Nanobody design against a putative bacterial mobilization C protein

The target was a putative mobilization C protein from bacteria, possibly a single domain of it.

Target sequence: MSELTELASNKKVKQPNRKDKKQISFRVSETEYLNLERSAKVLNISVPAFVKKKAQGARLVSPKIDPEHSKEIARQLAGMGNNLNQLTKTVHTLDFVDKKAQERLEADLRRALNGLGEIWRQLT

Starting nanobody, numbered sequentially rather than by an antibody scheme: DVQLVESGGGLVQPGGSLRLSCAASESLSNINLLAWYRQGPGEQRELVAVIAIYGIIYYADSVKGRFTISRDNAKNMVYLLMSNLRPEDTAVYYCNRGPKSPWGQGTQVTVSS

Predicted complex (target, then binder):
């Protein structure tokens, strides 16, 4: 705490000119640091600046499903997707008297397929 | 190779009710869609109702509100409950998986005073 306060006041000493009053410090593994360094280098900024920027832009996310449950849910969604795809093909062959009703049902089934695909991609 | 057998037809007065049955030779869990068709005298076969997986149900406008399609997976049966029957509902009724599948003998429904 006192080191940060002293750093802000000196003009001829070789100390950083710090405009911010708070410091956050934490440790990372060697592999984690190398990854952060690579990302920061792509953006031509320092590692601390990169981390600060990412943290300020981060959105809150719900706790994710653990990997084993995610794999099981993905398998079930793939099975449902296959069934819906086969159902859509069967509906296409039906001889509806009202062709607009047939088109609406086909569109609804394709929308459901797209929705399952979006969820499946989030789990895999 | 799924065989579907229609039954439950008969003679009924206008305003009456009948329940048709479609017995499947294998588990309904292997059948994604089942449909009722009908063919009146001198007419082409027309789609009446559809029941499919995930609760998908469809009715032709001519029967909407009067007919109810349902399934009983334990009995391997699909039903068509027909209420408030009219003379124009007179037809041979068929259940089928789609128009490319073999047709059964059907079951005759006659609505006459």

Nothing was measured in a lab: the structures were predictions, and every effect was judged from the computed interface.

The first step, G98S in CDR3 of the binder, seemed to help predicted binding. The glycine had only grazed the target's L94, and the serine lay just as lightly against the target's T90 and T93. Contacts this faint did not explain the gain, although serine allows less backbone freedom than glycine and may have steadied the loop. The G98S design became the parent, the base for further mutations.

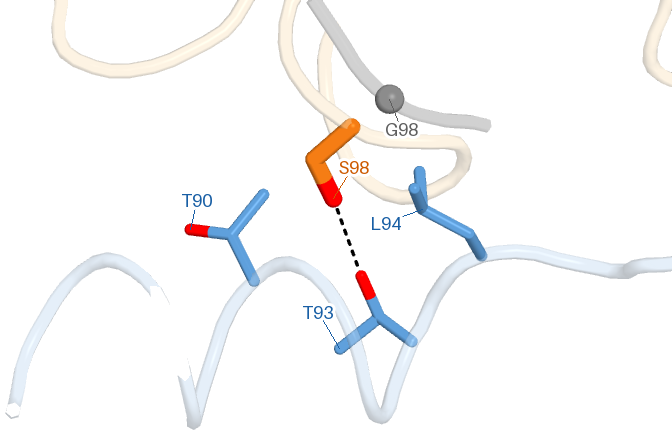
G98S, with the old side chain in gray, the new one in orange and target residues T90, T93 and L94 in blue. The close-ups each come from a single predicted structure, whose polar contacts are dashed; the text follows the consensus of the predictions, so the two can differ.

N32W, in CDR1, was a large predicted setback. The asparagine had sat at the edge of contact with N83, Q86 and L87 on a target helix, and with tryptophan there the complex could not be modelled with confidence. The rigid double ring was probably too bulky for a spot so close to the helix. The parent was kept.

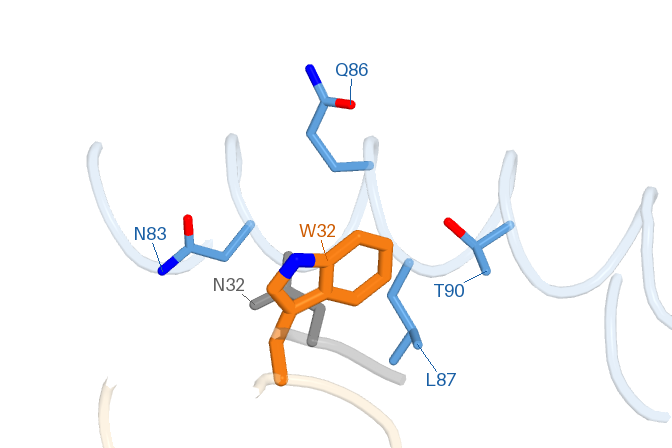
N32W beside target residues N83, Q86, L87 and T90.

Relative to the parent, Y54Q in CDR2 made the nanobody a much poorer predicted binder. Y54 had rested against the target's M80 and L84 while hydrogen bonding to its N83, and the glutamine variant had no reliable placement on the target. Glutamine can form hydrogen bonds but has no broad ring to lay against methionine and leucine, so polarity alone appeared insufficient. Y54 stayed.

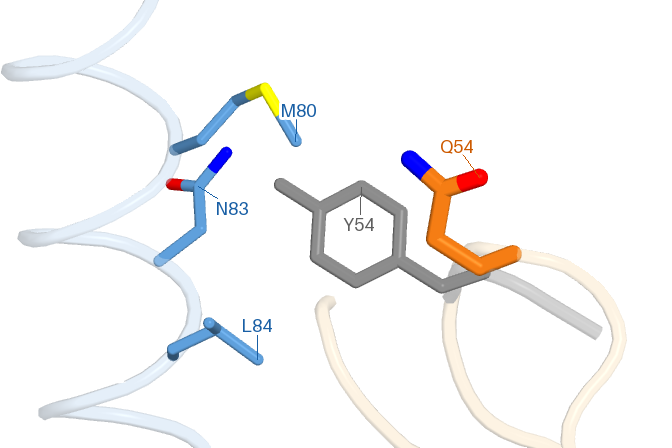
Y54Q laid onto the parent's pose, with target residues M80, N83 and L84.

The next step combined I56R and Y58M in CDR2, and what the pair produced was far weaker predicted binding. I56 had been just within reach of the target's L87, L105 and L109, and Y58 had leaned on the target's F96. The double mutant gave no trustworthy model of the complex. Placing a charge among leucines and removing an aromatic partner of F96 could each have been costly, but their effects could not be separated. Neither was kept.

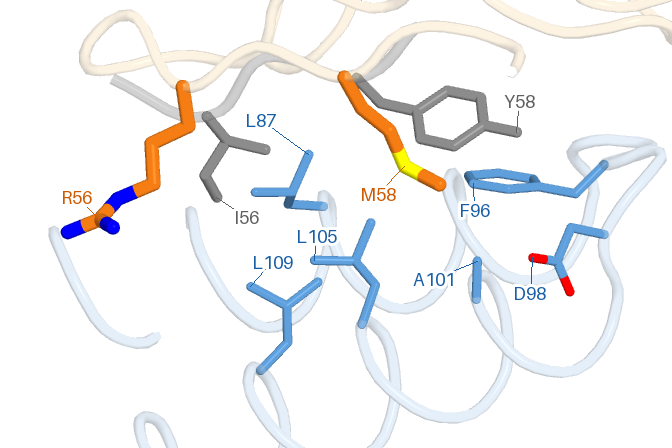
I56R and Y58M laid onto the parent's pose, with target residues including L87, F96, L105 and L109.

The L33G change in CDR1 seemed to hurt predicted binding badly. In the parent, L33 lay across the target's L87, T90 and L94, and without its side chain the binding arrangement became uncertain. Glycine presumably left a hole in the hydrophobic middle of the interface and may also have loosened the loop. The leucine was retained.

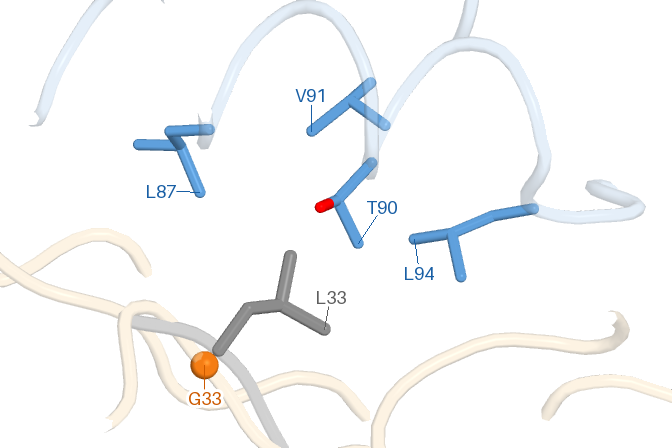
L33G laid onto the parent's pose, with target residues L87, T90, V91 and L94.

Y54L amounted to a severe predicted setback and was dropped. No dependable complex emerged to replace the tyrosine's contacts with the target's M80, N83 and L84. Leucine is chemically compatible with M80 and L84, but it is shorter than tyrosine, is not flat and cannot hydrogen bond to N83 through its side chain. Hydrophobicity alone did not seem to be enough either.

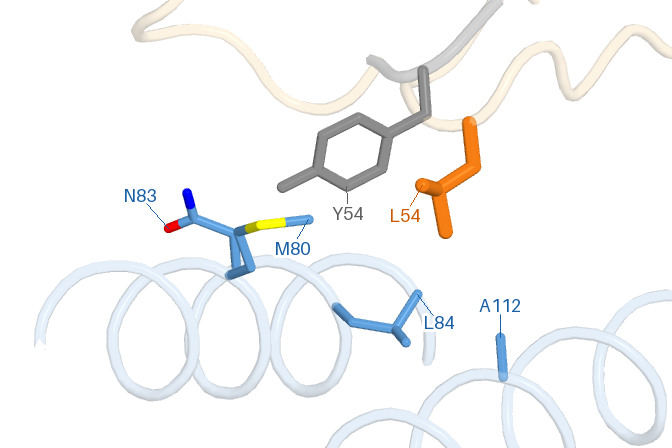
Y54L near target residues M80, N83 and L84.

Compared with the parent, Y54I gave a far poorer predicted binder. The nanobody could not be placed with confidence once the ring against the target's M80 and L84 and the hydrogen bond to its N83 were removed. Isoleucine branches close to the backbone and probably could not reach across the patch that tyrosine covered. The parent was unchanged.

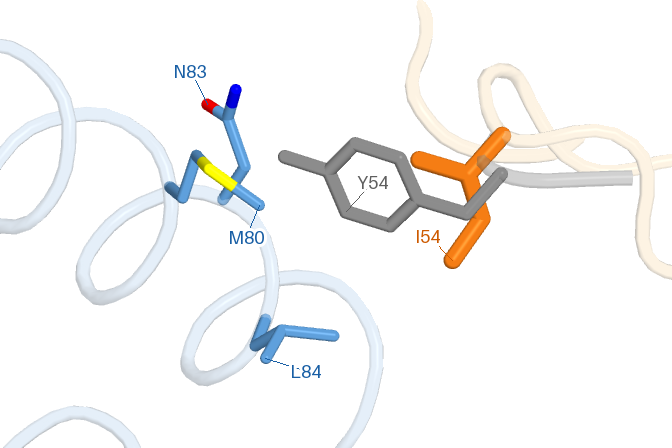
Y54I laid onto the parent's pose, with target residues M80, N83 and L84.

The result of Y54D was much weaker predicted binding, with no credible model of the complex. Aspartate could in principle accept a hydrogen bond from the target's N83, but it is short and charged, a likely mismatch for the greasy M80 and L84 that the tyrosine had covered. It was discarded.

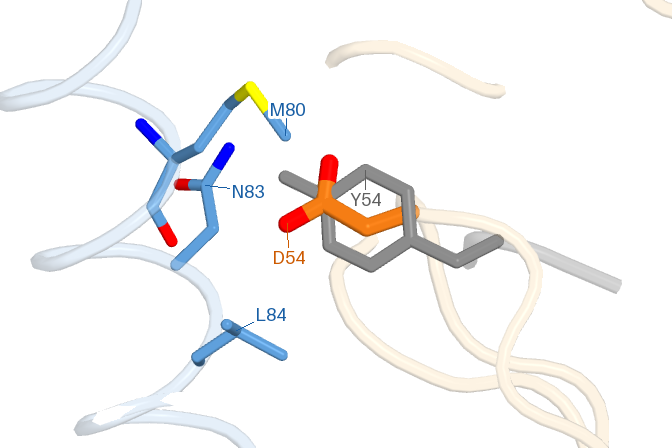
Y54D near target residues M80, N83 and L84.

The paired N30S and N32L changes in CDR1 seemed to help predicted binding. Position 30 had no consistent contact with the target as either residue. At position 32, the asparagine's glancing contacts with the target's N83, Q86 and L87 gave way to leucine packed against N83 and Q86. Polar side chains have carbon stems that can support such packing, and leucine may have filled a gap too small for tryptophan. That made N32L the more visible contributor, but neither mutation was tested alone, so the gain belonged to the pair. Both were carried into the new parent.

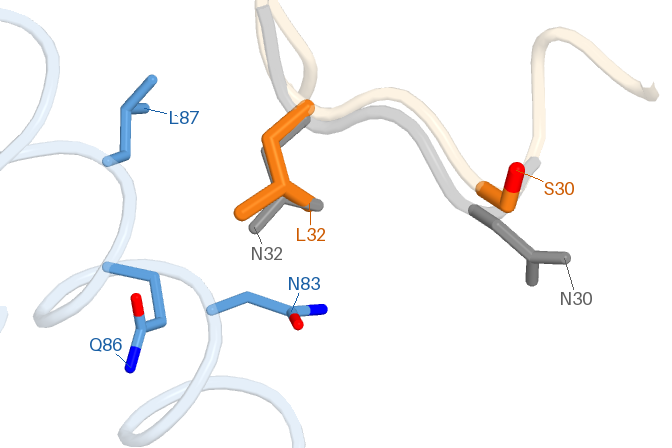
N30S and N32L, with target residues N83, Q86 and L87.

V50F, in CDR2, came out as a predicted improvement. Valine had reached only the target's L94, whereas phenylalanine kept that contact and added the target's F96 and L105. The larger ring appeared to fill a hydrophobic space between a target loop and the helix following it, with F96 offering an aromatic partner. This design became the parent.

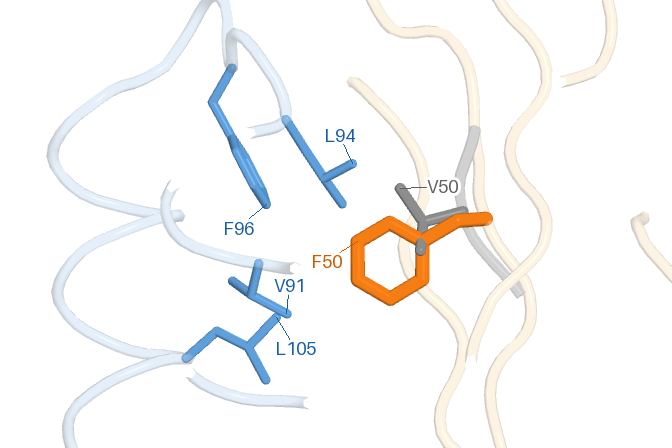
V50F among target residues V91, L94, F96 and L105.

Relative to that parent, Y58Q made the nanobody a poorer predicted binder. The tyrosine had lain against the target's F96, while the glutamine settled against the target's L105 instead. A flexible, polar side chain next to a leucine was probably a poor exchange for contact between two aromatic rings. Y58 was kept.

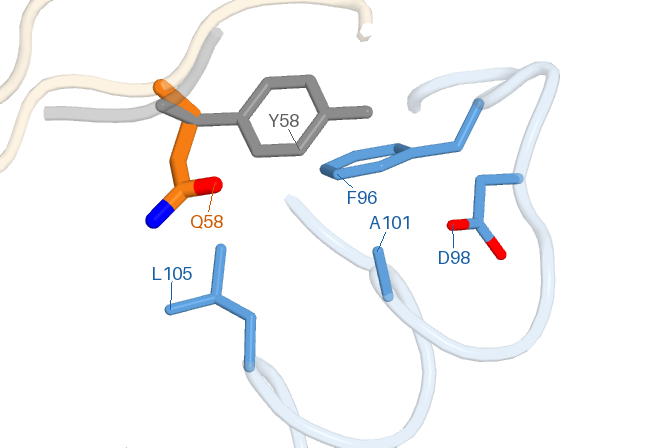
Y58Q with target residues F96, D98, A101 and L105.

K100Q, in CDR3, left predicted binding essentially unaltered. Lysine and glutamine both just brushed the target's T93, which suggested that this position was peripheral and its positive charge mattered little. The parent kept its lysine.

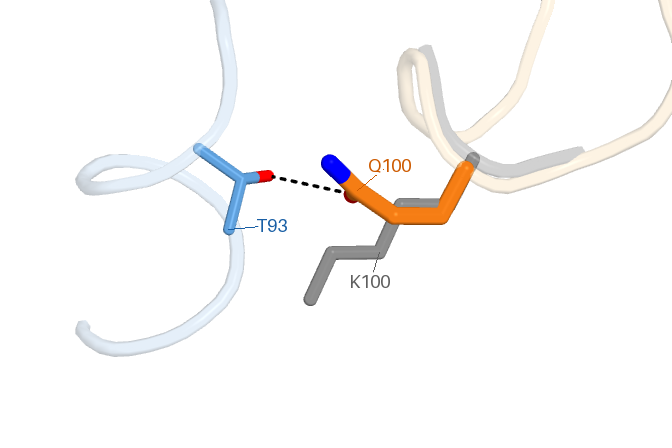
K100Q beside target residue T93.

The A52L change in CDR2 seemed to hurt predicted binding severely. The alanine's methyl group already sat against the target's L87, and the leucine variant yielded no convincing complex. Enlarging position 50 had apparently filled a vacancy, but position 52 probably had no room to spare, so the extra bulk may have pushed the binder away from the helix. A52 remained.

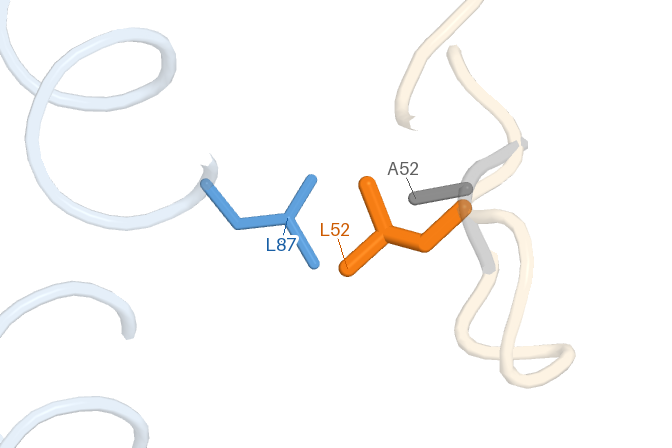
A52L beside target residue L87.

Y54I, tried again on the parent that now included N30S, N32L and V50F, was a large predicted setback. Tyrosine packed against the target's M80, N83 and L84 in this parent and still hydrogen bonded to N83. The isoleucine variant could be placed on the target this time, but its side chain only skimmed L84. The gains elsewhere had evidently not made the tyrosine dispensable, and it stayed.

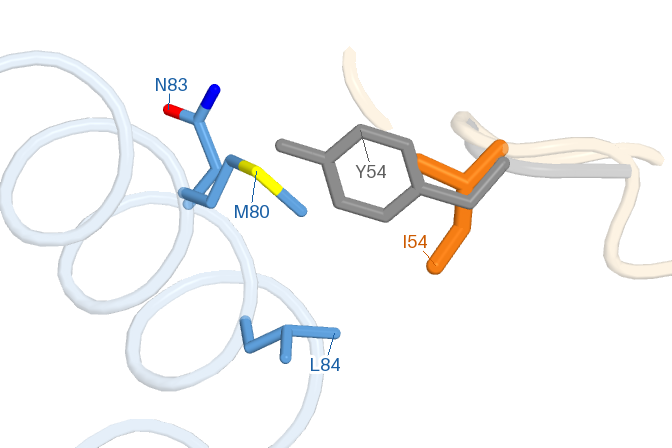
Y54I with target residues M80, N83 and L84.

Against the parent, Y54W gave a poorer predicted binder, although the loss was smaller than for the earlier replacements at this position. Tryptophan preserved the packing against the target's M80, N83 and L84 but not the hydrogen bond to N83, and the binder's neighboring I53 also lost its packing against N83. An aromatic ring thus seemed to supply much of what the site needed, with tyrosine's size and hydroxyl likely completing the fit. The mutation was not adopted.

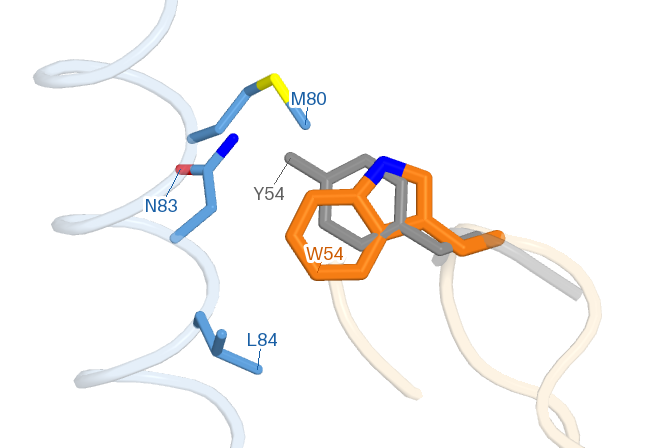
Y54W with target residues M80, N83 and L84.

What Y58D produced was far weaker predicted binding. The tyrosine's packing against the target's F96 dwindled to a marginal contact with aspartate. Besides removing the ring, the mutation brought a negative charge near the target's D98, which already lay close to the binder's D61. Repulsion may explain why it fared worse than the neutral glutamine. The parent was retained.

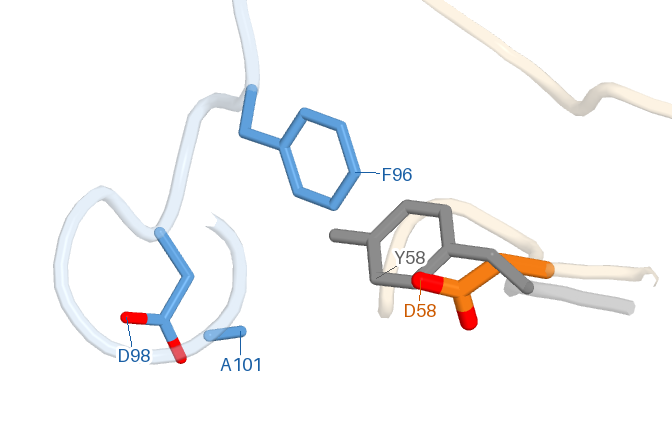
Y58D with target residues F96, D98 and A101.

The F50M change seemed to hurt predicted binding. Methionine held on to the target's L94 but lost F96 and L105, leaving the same single partner that valine had had. A long, flexible hydrophobic chain apparently could not stand in for the breadth of the phenyl ring, so F50 was kept.

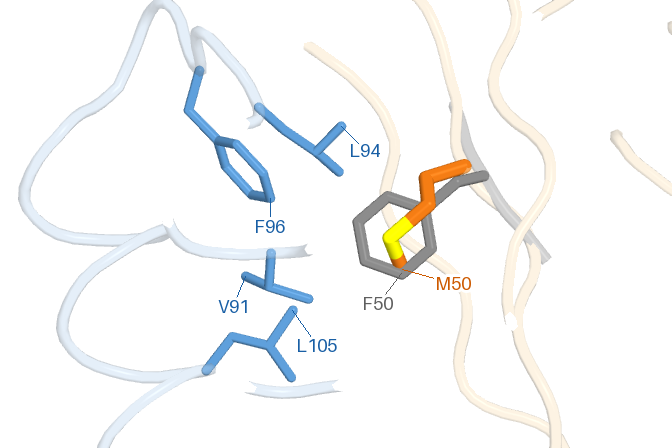
F50M among target residues V91, L94, F96 and L105.

Y54S proved a major predicted setback, leaving the nanobody without a reliable position on the target. Serine has a hydroxyl, as tyrosine does, but holds it close to the backbone. It was probably too short to make the same hydrogen bond to the target's N83, and it offered little to cover M80 and L84. It was set aside.

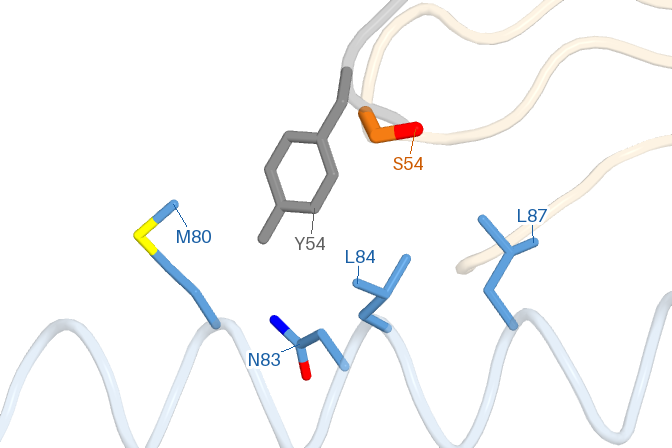
Y54S with target residues M80, N83, L84 and L87.

Relative to the parent, Y58N made the nanobody a poorer predicted binder and was not kept. Asparagine still lay against the target's F96, so the contact partners alone did not explain the loss, though a small amide presumably covered less of that ring than tyrosine did. Its milder penalty compared with the similarly sized aspartate fitted the idea that negative charge was an extra burden here.

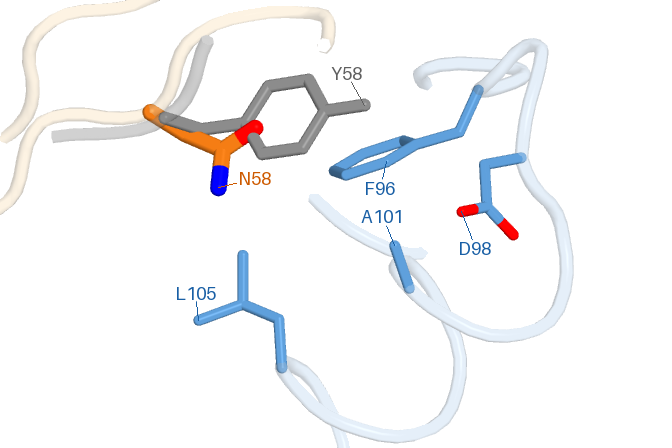
Y58N with target residues F96, D98, A101 and L105.

The best design overall carried N30S, N32L, V50F and G98S. It was predicted to bind far better than the starting nanobody, although confidence in its modelled interface was only moderate.

Final sequence: DVQLVESGGGLVQPGGSLRLSCAASESLSSILLLAWYRQGPGEQRELVAFIAIYGIIYYADSVKGRFTISRDNAKNMVYLLMSNLRPEDTAVYYCNRSPKSPWGQGTQVTVSS

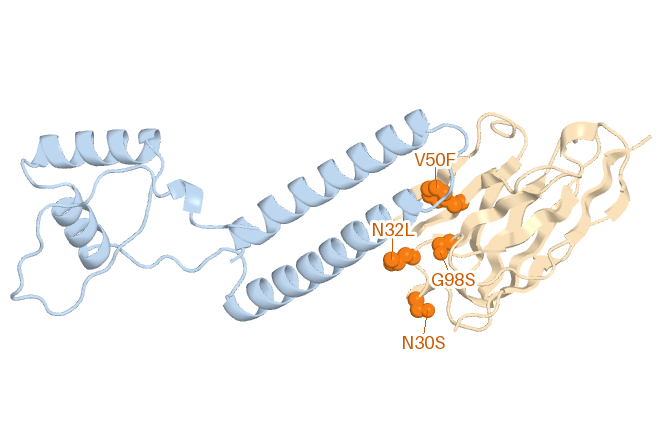
The whole final complex, with the target in pale blue, the binder in pale orange and the side chains that differ from the start as orange spheres.

The predictions favored a binder that covered the target's helix from M80 to T93, the loop at L94 and F96, and nearby L105 with well-fitted, mostly hydrophobic side chains. Three aromatic positions on the binder stood out. Position 54 did best as tyrosine, covering the target's M80 and L84 and hydrogen bonding to N83. Position 50 did best as phenylalanine, spanning the target's L94, F96 and L105, and position 58 did best as tyrosine against F96.

Between these, the predictions favored leucine at binder position 33 against the target's L87, T90 and L94, and a small alanine at 52 against L87. Leucine at 32, introduced together with serine at 30, suited the target's N83 and Q86, and serine was preferred to glycine at binder position 98. The binder's L47, I53 and P99 added packing and its Y37 hydrogen bonded to the backbone of the target's L94, but none of these was varied. Position 100 accepted lysine or glutamine about equally.

The predictions disfavored non-aromatic residues at binder positions 50, 54 and 58, tryptophan at 54 to a lesser degree than the other replacements there, excess bulk at 32 or 52, and loss of the side chain at 33. They also argued against a negative charge at 58, near the target's D98.